# Side-chain choices in a minibinder for RimM

A methionine, surrounded by side chains from two binder helices and a loop, marked the site on ribosome maturation factor RimM from Dehalococcoides mccartyi. All structures and binding changes described here were predicted by a computational model, and none was observed in an experiment.

Target sequence: MTQEEEYILIGKVLGVWGINGGLKIEVLTDFPERFDAGNELLIGRAPYTISQTSWQKAQVIVHLSEITGIDAAEELSGAQVEIPAAALKKLPKGVYYDFQLIGLEVTDLSGNRIGQIKEILHMPSNDIYVSSYGAKEALIPAVKDVVKEINLQKGQVIIDPIPGLLD

Starting binder sequence: RRRERRRNKGRDYDYPSYVSDSPEEEEENLIFVEALRLAAQIARERGITDVDEIAEILLEIFEMLMEMARQ

Predicted complex (target, then binder):
């Protein structure tokens, strides 16, 4: 499930917070515990350790053990906040991270190419895979009646399209 | 599950996605698929190609069908 030297974006440094070199970070992960004190982050591809975390609604303020002043913290403003893919929590069978699904080829049960997943819509009840199909997009509901197999090794998703879905 | 809609536009996010296959969700999933089919049909008839606009149509239809199914 993980790939060597692949990094996963979990946030972006918006700027410095406070007089002690805190960083205000835009959160781009569904797992807020990734910002818990003690965790290691890659900021600008360099490793840092979180010493303190506080939350402001949808944004997080972190202090880094390696950064003790405003000047050093300002050098990180605008940087991407990442973790290595190897650090990702292993998901239960049948559950995938979006980055694993984007780029997969979509075929029907007969092997006909439907498209390639380019984005995922997270709806309140179900997810939708948005697939490129020539000049058109196909909306594929992530339900067992439609999505029959996801094979990461082959880079393939097999679907049973229902009448009217792909038109 | 949160009711918040989110669109991942090809960026490498660590959001989880799953294929719904639980018996408890079976009727809801069928209603979702029907709502999506109807939304796609409406979009095609009206020349709507914006995925966000189609998603809004889908949500409206889904909520309506869910309300009807619970009466």
């Amino acid at each position: 499930m993980t790939q060597e030297e692949e990094y996963i974006l979990i946030g972006k440094v918006l700027g410095v917070w406070g007089i002690n070199g805190g960083l205000k970070i835009e959160v781009l992960t569904d797992f807020p515990e990734r910002f818990d004190a003690g965790n290691e982050l890659l900021i600008g591809r360099a490793p840092y350790t979180i010493s303190q975390t506080s939350w402001q609604k949808a944004q997080v303020i972190v202090h880094l053990s390696e950064i003790t002043g405003i000047d050093a913290a300002e050098e990180l403003s605008g940087a991407q906040v990442e973790i290595p893919a190897a650090a990702l929590k292993k998901l239960p069978k049948g559950v995938y991270y979006d980055f694993q699904l984007i780029g997969l080829e979509v075929t029907d049960l007969s092997g006909n190419r439907i498209g390639q997943i380019k984005e995922i819509l997270h709806m309140p009840s179900n997810d939708i895979y948005v697939s490129s199909y020539g000049a058109k997009e196909a909306l594929i509901p992530a339900v067992k009646d439609v999505v029959k197999e996801i094979n990461l090794q082959k880079g393939q998703v097999i679907i049973d399209p229902i009448p009217g879905l792909l038109d | 599950r949160r009711r918040e809609r989110r669109r991942n536009k090809g960026r490498d996010y660590d959001y989880p996605s799953y294929v719904s296959d639980s018996p408890e969700e079976e009727e809801e999933n069928l209603i979702f698929v029907e709502a999506l089919r109807l939304a796609a049909q409406i979009a095609r008839e009206r020349g709507i190609t914006d995925v966000d606009e189609i998603a809004e149509i889908l949500l409206e239809i889904f909520e309506m069908l869910m309300e009807m199914a619970r009466q």

That methionine, target Met123, lay against Arg5, Phe32, Ala55, Leu58 and Leu59 of the 71-residue binder. A short binder strand paired with the target backbone at Ile120 and His122, and the long loop after it ran from target Leu9 past Tyr97 to Lys144. Each binder mutant was compared with the working design, the best sequence up to that point.

## 1. Tyr18→Gln/Val19→Pro

The Tyr18→Gln/Val19→Pro mutant scored below the starting design and was set aside. Val19 had nestled among target Ala142, Val143, Lys144 and Val147, whereas proline found no lasting partner. Gln18 only grazed target Val95, where tyrosine had rested, and the binder shifted position. Lost packing at 19 was a plausible cause, although the paired mutations left this unproven.

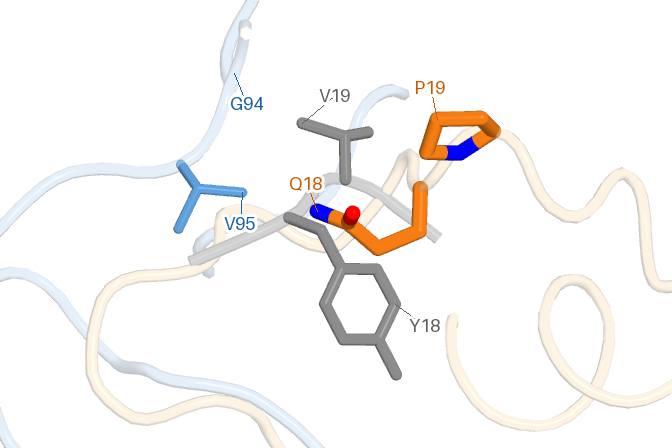
Tyr18→Gln/Val19→Pro near target Gly94 and Val95, with the old binder laid onto the new pose, old side chains in gray, new ones in orange and target residues in blue. Only one of the repeated predictions is pictured each time, with dashes for its possible hydrogen bonds; only those that persist from model to model count as bonds in the text.

## 2. Asp12→Met/Asn29→Ile

Predicted affinity was higher with Asp12→Met/Asn29→Ile, and both mutations entered the working design. Asp12 had placed a negative charge near target Glu6. Methionine removed it, kept the backbone hydrogen bond to target Leu9, and lay against Ile8 as well as Phe99. Ile29 gave up a hydrogen bond to target Asn126 but stayed on the nonpolar Val143. Reduced repulsion and better hydrophobic packing could both have contributed.

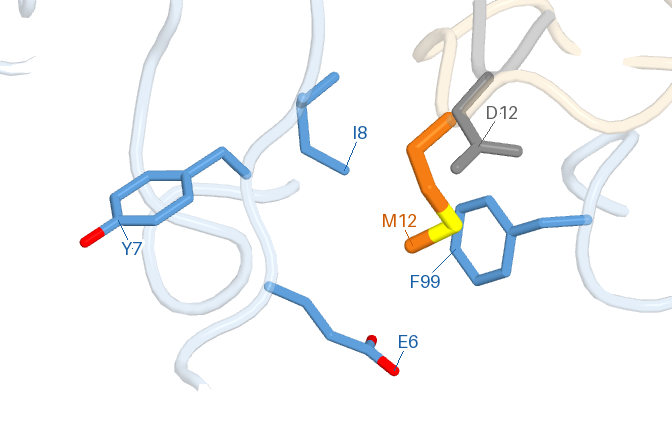
Asp12→Met beside target Glu6, Tyr7, Ile8 and Phe99.

## 3. Lys9→Tyr

Lys9→Tyr left predicted affinity about the same and was not kept. Lysine had leaned on target Glu119, which tyrosine hardly reached. Binder Asn8 also lost its hydrogen bonds to target Asp98 and Ile120 while meeting Ile102, suggesting that those bonds were dispensable or could be compensated.

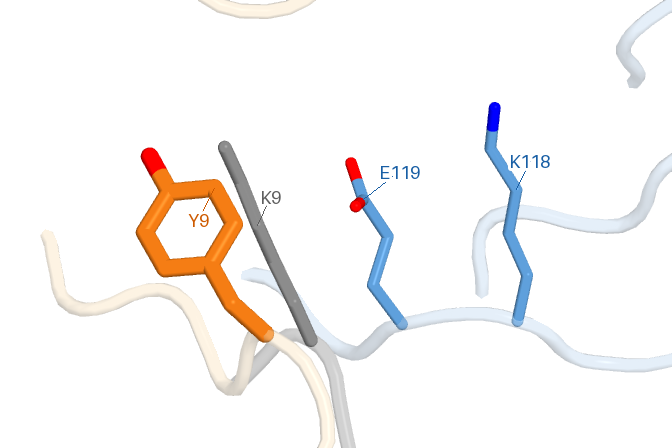
Lys9→Tyr near target Lys118 and Glu119.

## 4. Arg37→Ile

With Arg37→Ile the binder was more likely to bind, by the model, and the mutation was carried forward. In the first helix, arginine had rested on target Ile162, while isoleucine settled against Gly164. Binder Pro16 regained contact with target Phe31, and binder Arg44 lost a hydrogen bond to the Gly164 backbone. A compact, uncharged side chain may have suited this nonpolar target loop better than a long, charged one.

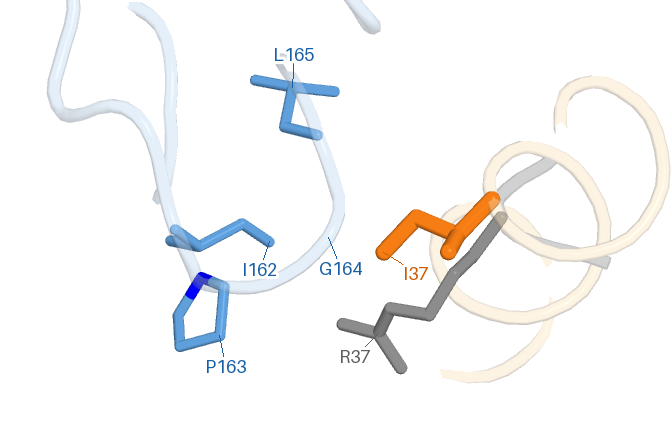
Arg37→Ile beside target Ile162, Pro163, Gly164 and Leu165.

## 5. Tyr13→Gly

Tyr13→Gly scored below the working design, so tyrosine stayed. Its ring had extended from the long loop onto target Leu9 and Leu28. Glycine made a backbone hydrogen bond to target Phe99 but had no side chain to cover the leucines. The lost packing, perhaps with added loop flexibility, apparently outweighed that bond.

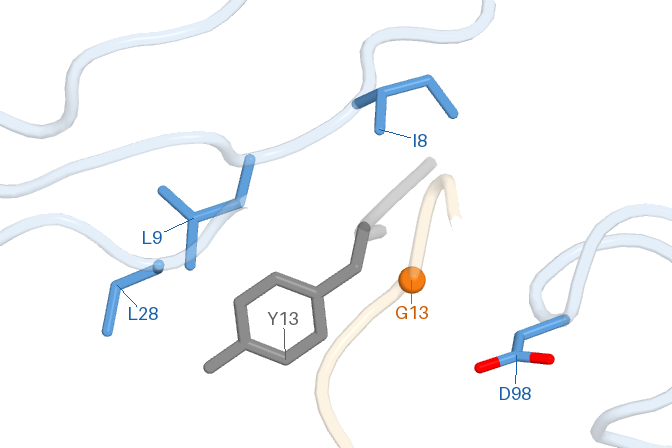
Tyr13→Gly among target Ile8, Leu9, Leu28 and Asp98.

## 6. Arg11→Gly

The Arg11→Gly mutant scored slightly above the working design and replaced it. This loop arginine had only brushed target Leu9 and Gln80, and glycine made similarly faint contact with Phe99. Binder Ser17 lost a hydrogen bond to target Asp98. These contacts did not explain the small gain.

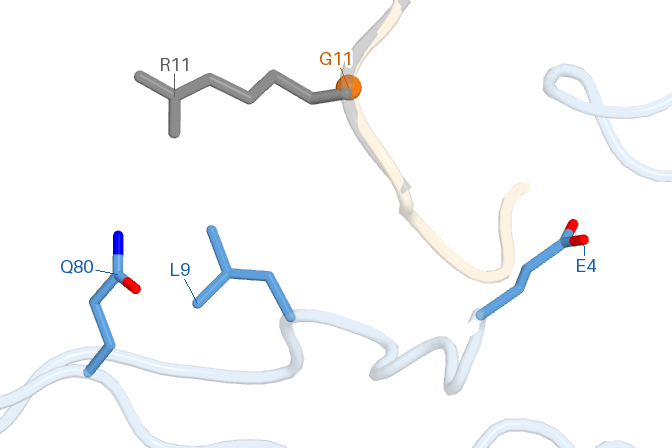
Arg11→Gly near target Glu4, Leu9 and Gln80.

## 7. Tyr13→Lys

Predicted affinity was lower with Tyr13→Lys, which was discarded. Where tyrosine had covered target Leu9 and Leu28, lysine merely skimmed Ile8, Leu9 and Phe99. A flexible chain ending in a charge was probably a poor substitute for a ring on this hydrophobic surface.

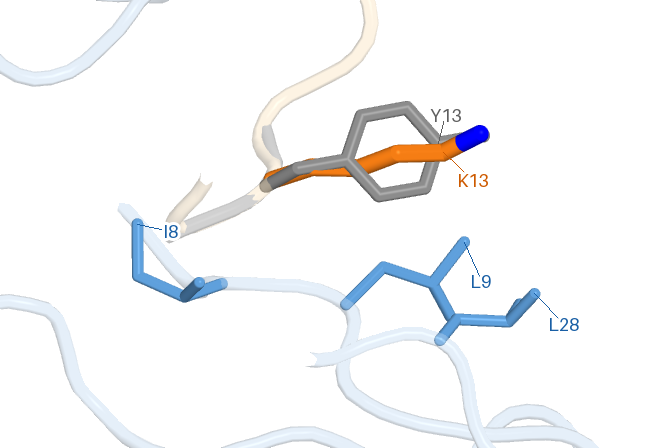
Tyr13→Lys beside target Ile8, Leu9 and Leu28.

## 8. Arg5→Gln

Arg5→Gln scored about level with the working design and was not adopted. Just ahead of the binder strand, arginine had touched target Leu121 and Met123, and glutamine held only Met123. Binder Arg2 meanwhile formed a salt bridge with target Asp127, so rearrangement of the amino terminus may have offset the loss.

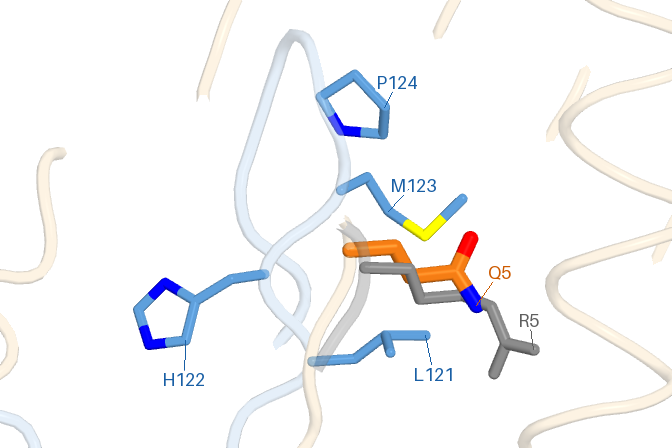
Arg5→Gln alongside target Leu121, His122, Met123 and Pro124.

## 9. Val51→Asn

By the model, the Val51→Asn mutant was about as likely to bind as the working design, and valine was retained. In the second helix, valine had sat against target Val130. Asparagine instead met target Leu121 and hydrogen-bonded to Glu119 and Glu137. Nonpolar and acidic groups both bordered this position, and the exchange appeared roughly even.

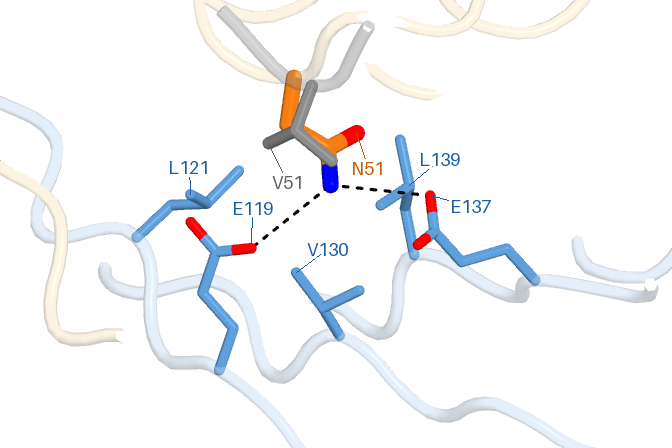
Val51→Asn among target Glu119, Leu121, Val130, Glu137 and Leu139.

## 10. Asn8→Tyr/Val51→Arg

Asn8→Tyr/Val51→Arg lowered predicted affinity, and neither mutation was kept. Asn8, in the binder strand, had hydrogen-bonded to target Asp98 and the Ile120 backbone, whereas tyrosine made only glancing contacts. Arg51 stayed on target Val130 and added salt bridges to Glu119 and Glu137. The bulky tyrosine may have disturbed the strand, but mutant 3 had lost the same hydrogen bonds without penalty, and the arginine could not be excluded as a cause.

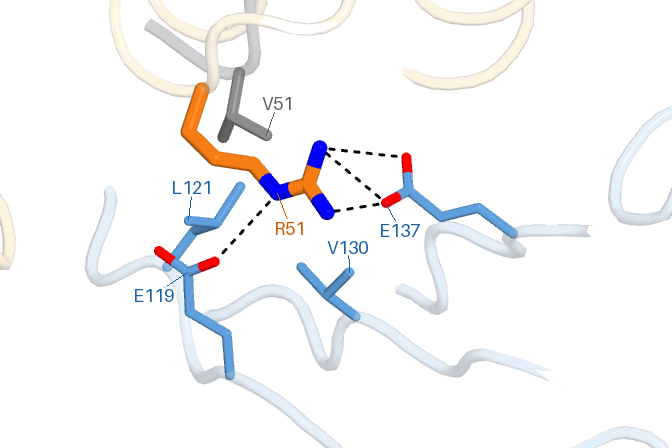
Val51→Arg among target Glu119, Leu121, Val130 and Glu137.

## 11. Glu4→Leu

Predicted affinity was essentially unchanged by Glu4→Leu, and glutamate remained. Both side chains, close to the binder's amino terminus, scarcely reached target His122. With so little surface engaged, exchanging a charge for a hydrocarbon presumably had little to act on.

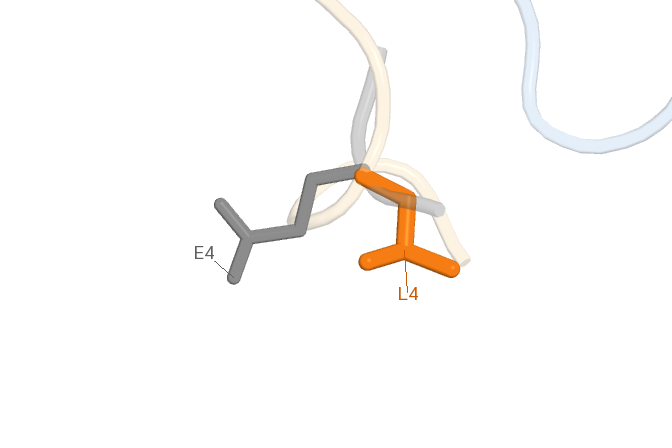
Glu4→Leu, with no target residue close enough to be drawn.

## 12. Asp14→Leu

The Asp14→Leu mutant was less likely to bind, by the model, and was dropped. From the long loop, aspartate had made a hydrogen bond to target Thr29 and a salt bridge to Arg34. Leucine could form neither, although it stayed against target Ile8 and Tyr97 and reached Leu88 and Phe99. Binder Met12 also lost its backbone bond to target Leu9. The new hydrophobic contacts seemed unable to replace a well-matched polar anchor.

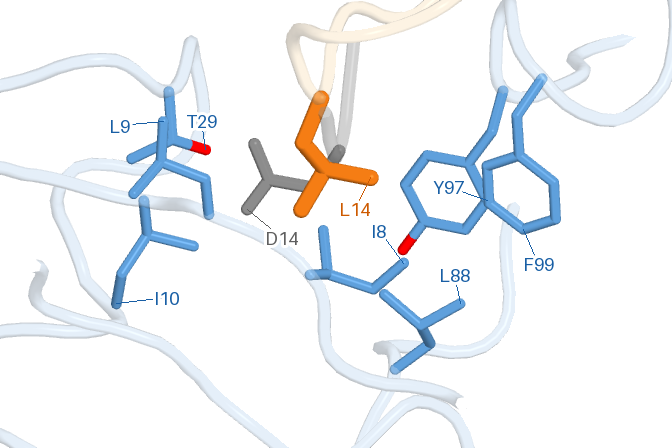
Asp14→Leu among target Ile8, Thr29, Leu88, Tyr97 and Phe99.

## 13. Ile37→Thr

Ile37→Thr scored on a par with the working design, which kept isoleucine. Both residues lay against target Gly164. Threonine shares isoleucine's branching at the beta carbon but is smaller and more polar. The earlier gain at this helix position therefore probably owed more to compact shape, or to removing arginine, than to hydrophobicity alone.

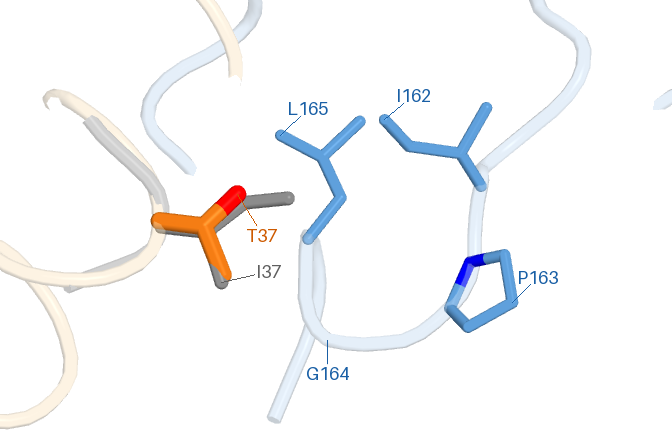
Ile37→Thr beside target Ile162, Pro163, Gly164 and Leu165.

## 14. Tyr18→Lys

Tyr18→Lys made no appreciable difference to predicted affinity and was not carried forward. Lysine rested on target Val95 as tyrosine had, presumably through its methylene groups, so this loop contact did not seem to need a ring. The salt bridge from binder Asp21 to target Lys144 disappeared without evident cost.

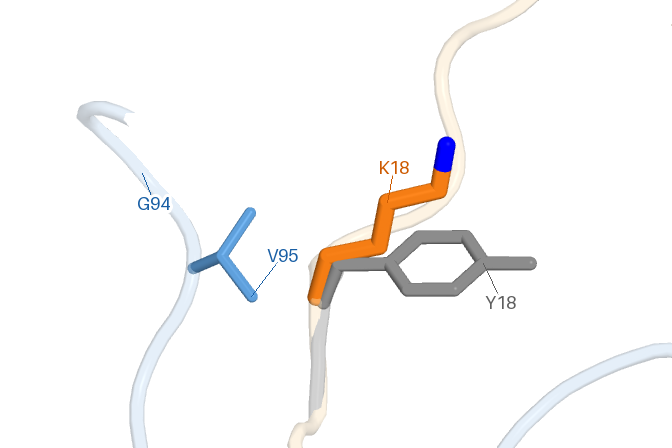
Tyr18→Lys near target Gly94 and Val95.

## 15. Met12→Arg

Met12→Arg scored below the working design, and methionine stayed. Arginine preserved the contacts with target Ile8, Leu9 and Phe99, exchanged Glu6 for Glu5, and hydrogen-bonded to the backbone of target Glu4. Despite these acidic neighbours, it formed no salt bridge. The contacts offered no clear explanation, although holding a charge beside the nonpolar Ile8 and Phe99 may have been costly.

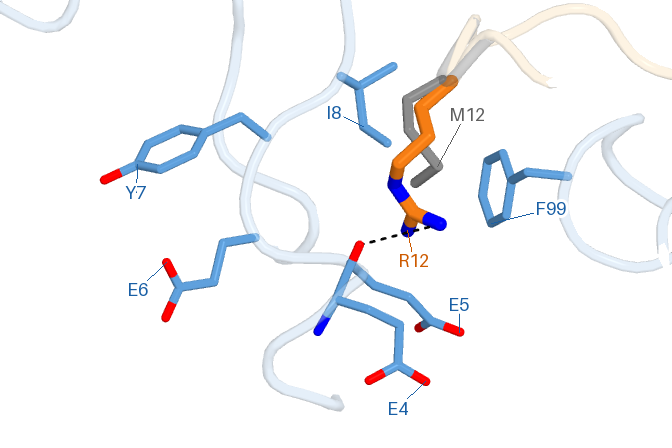
Met12→Arg beside target Glu4, Glu5, Glu6, Ile8 and Phe99.

## 16. Tyr13→Trp

With Tyr13→Trp, predicted affinity was lower, and the working design stood. Tryptophan kept tyrosine's contact with target Leu9 but missed Leu28, and binder Arg6 switched its salt bridge from target Asp30 to Glu26. Taken with the glycine and lysine results, this suggested that the position depended on a shape that fitted both leucines, which aromatic character alone did not supply.

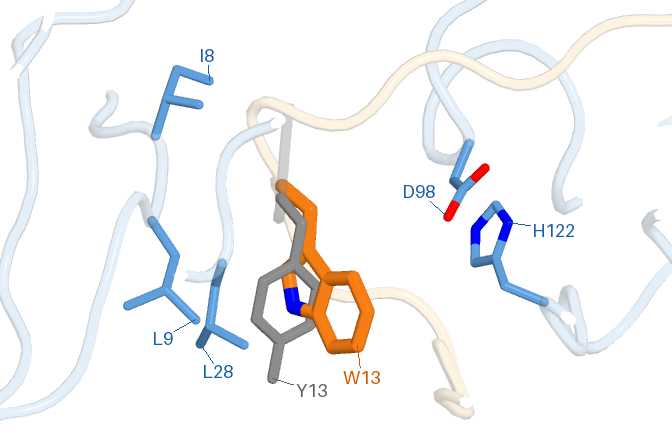
Tyr13→Trp among target Ile8, Leu9, Leu28, Asp98 and His122.

## 17. Met12→Asn/Pro16→Ala

The Met12→Asn/Pro16→Ala mutant scored about the same as the working design and was not adopted. Asn12 lost methionine's packing but kept the backbone bond to target Leu9 and added a hydrogen bond to the Tyr7 backbone. Ala16 lost proline's contact with target Leu91, stayed on Phe31 and bonded through its backbone to Asp30. New hydrogen bonds may have balanced lost packing, though either mutation could have masked the other's effect.

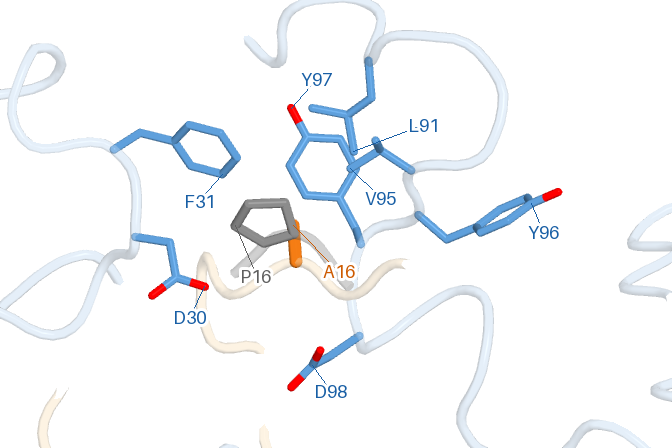
Pro16→Ala among target Asp30, Phe31, Leu91 and Val95 through Asp98.

## 18. Arg5→Leu

Arg5→Leu left the binder about equally likely to bind, by the model, and arginine was retained. Like glutamine before it, leucine held target Met123 and released Leu121, while binder Arg2 again paired with target Asp127. A positive charge at position 5 thus appeared unnecessary.

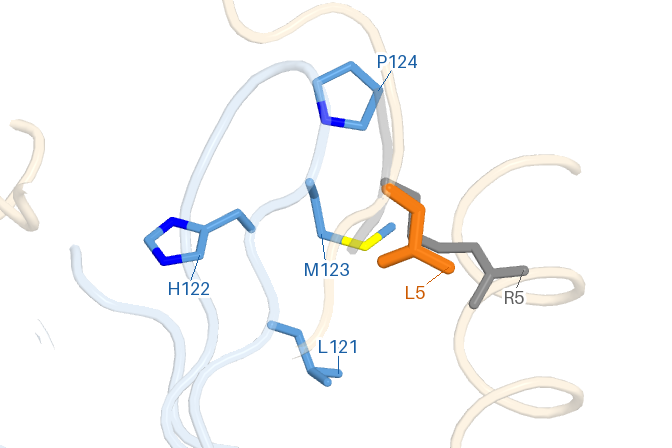
Arg5→Leu alongside target Leu121, His122, Met123 and Pro124.

## 19. Ile29→Trp

Predicted affinity held roughly steady with Ile29→Trp, which was not kept. From the first helix, isoleucine had touched target Val143, and tryptophan extended this contact to Lys144 and Asp145. However, binder Asp21 lost its salt bridge to Lys144, and binder Arg44 left target Asp167. Gains and losses may have cancelled.

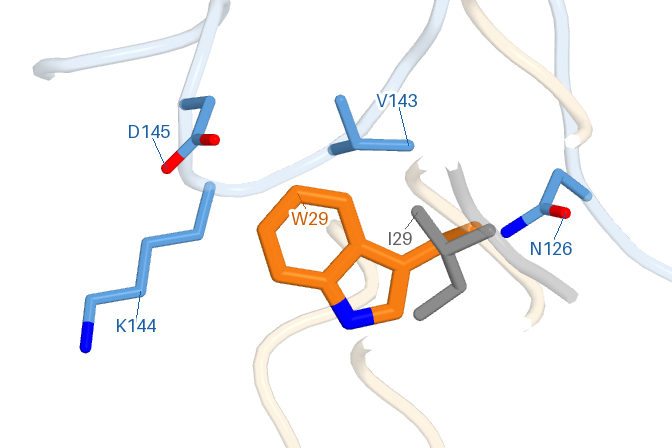
Ile29→Trp near target Asn126, Val143, Lys144 and Asp145.

## The final design and the preferences of RimM

The best design overall was mutant 6, carrying Arg11→Gly/Asp12→Met/Asn29→Ile/Arg37→Ile. It scored far above the starting design, and its interface was predicted with confidence.

Final binder sequence: RRRERRRNKGGMYDYPSYVSDSPEEEEEILIFVEALILAAQIARERGITDVDEIAEILLEIFEMLMEMARQ

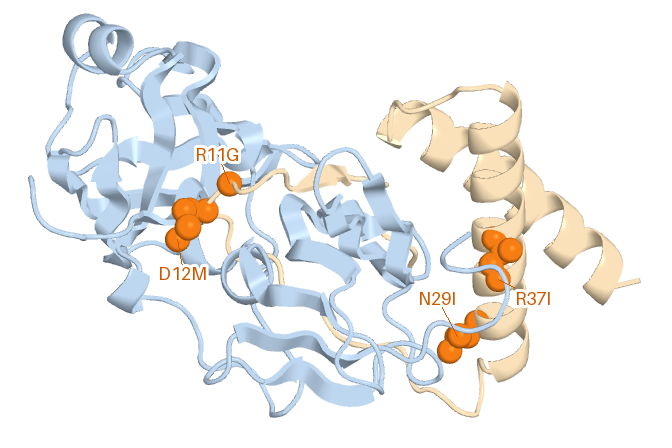
The whole final complex, with the target in pale blue, the binder in pale orange and the side chains that differ from the start as orange spheres.

The modelled interface rested on the binder's strand, long loop and helices. Binder Arg6 and Asn8 paired with a target strand, while binder Phe32, Leu36, Ile54, Ala55, Leu58 and Leu59 covered the hydrophobic surface around target Met123, Ile128 and Leu139. These helix residues were never varied, so the case for keeping them nonpolar came from their contacts alone.

The clearest preferences lay in the loop. The predictions favored tyrosine at 13, spanning target Leu9 and Leu28, over glycine, lysine or tryptophan. At 14 they favored aspartate, paired with target Thr29 and Arg34, over leucine. Position 12 seemed best left uncharged: methionine scored above arginine, and the evidence against aspartate and for tolerance of asparagine came from double mutants. Valine at 19 and asparagine at 8 looked worth preserving, although each was replaced only alongside another mutation.

Elsewhere, the predictions favored a compact, uncharged residue at 37, either isoleucine or threonine, and slightly favored glycine over arginine at 11. Isoleucine and tryptophan served about equally at 29, as did valine and asparagine at 51, and positions 4, 5, 9 and 18 tolerated the single substitutions tried. By the model, the choices to avoid were arginine at 12 or 37, the pairs Tyr18→Gln/Val19→Pro and Asn8→Tyr/Val51→Arg, and the loss of either the fitted ring at 13 or the polar anchor at 14.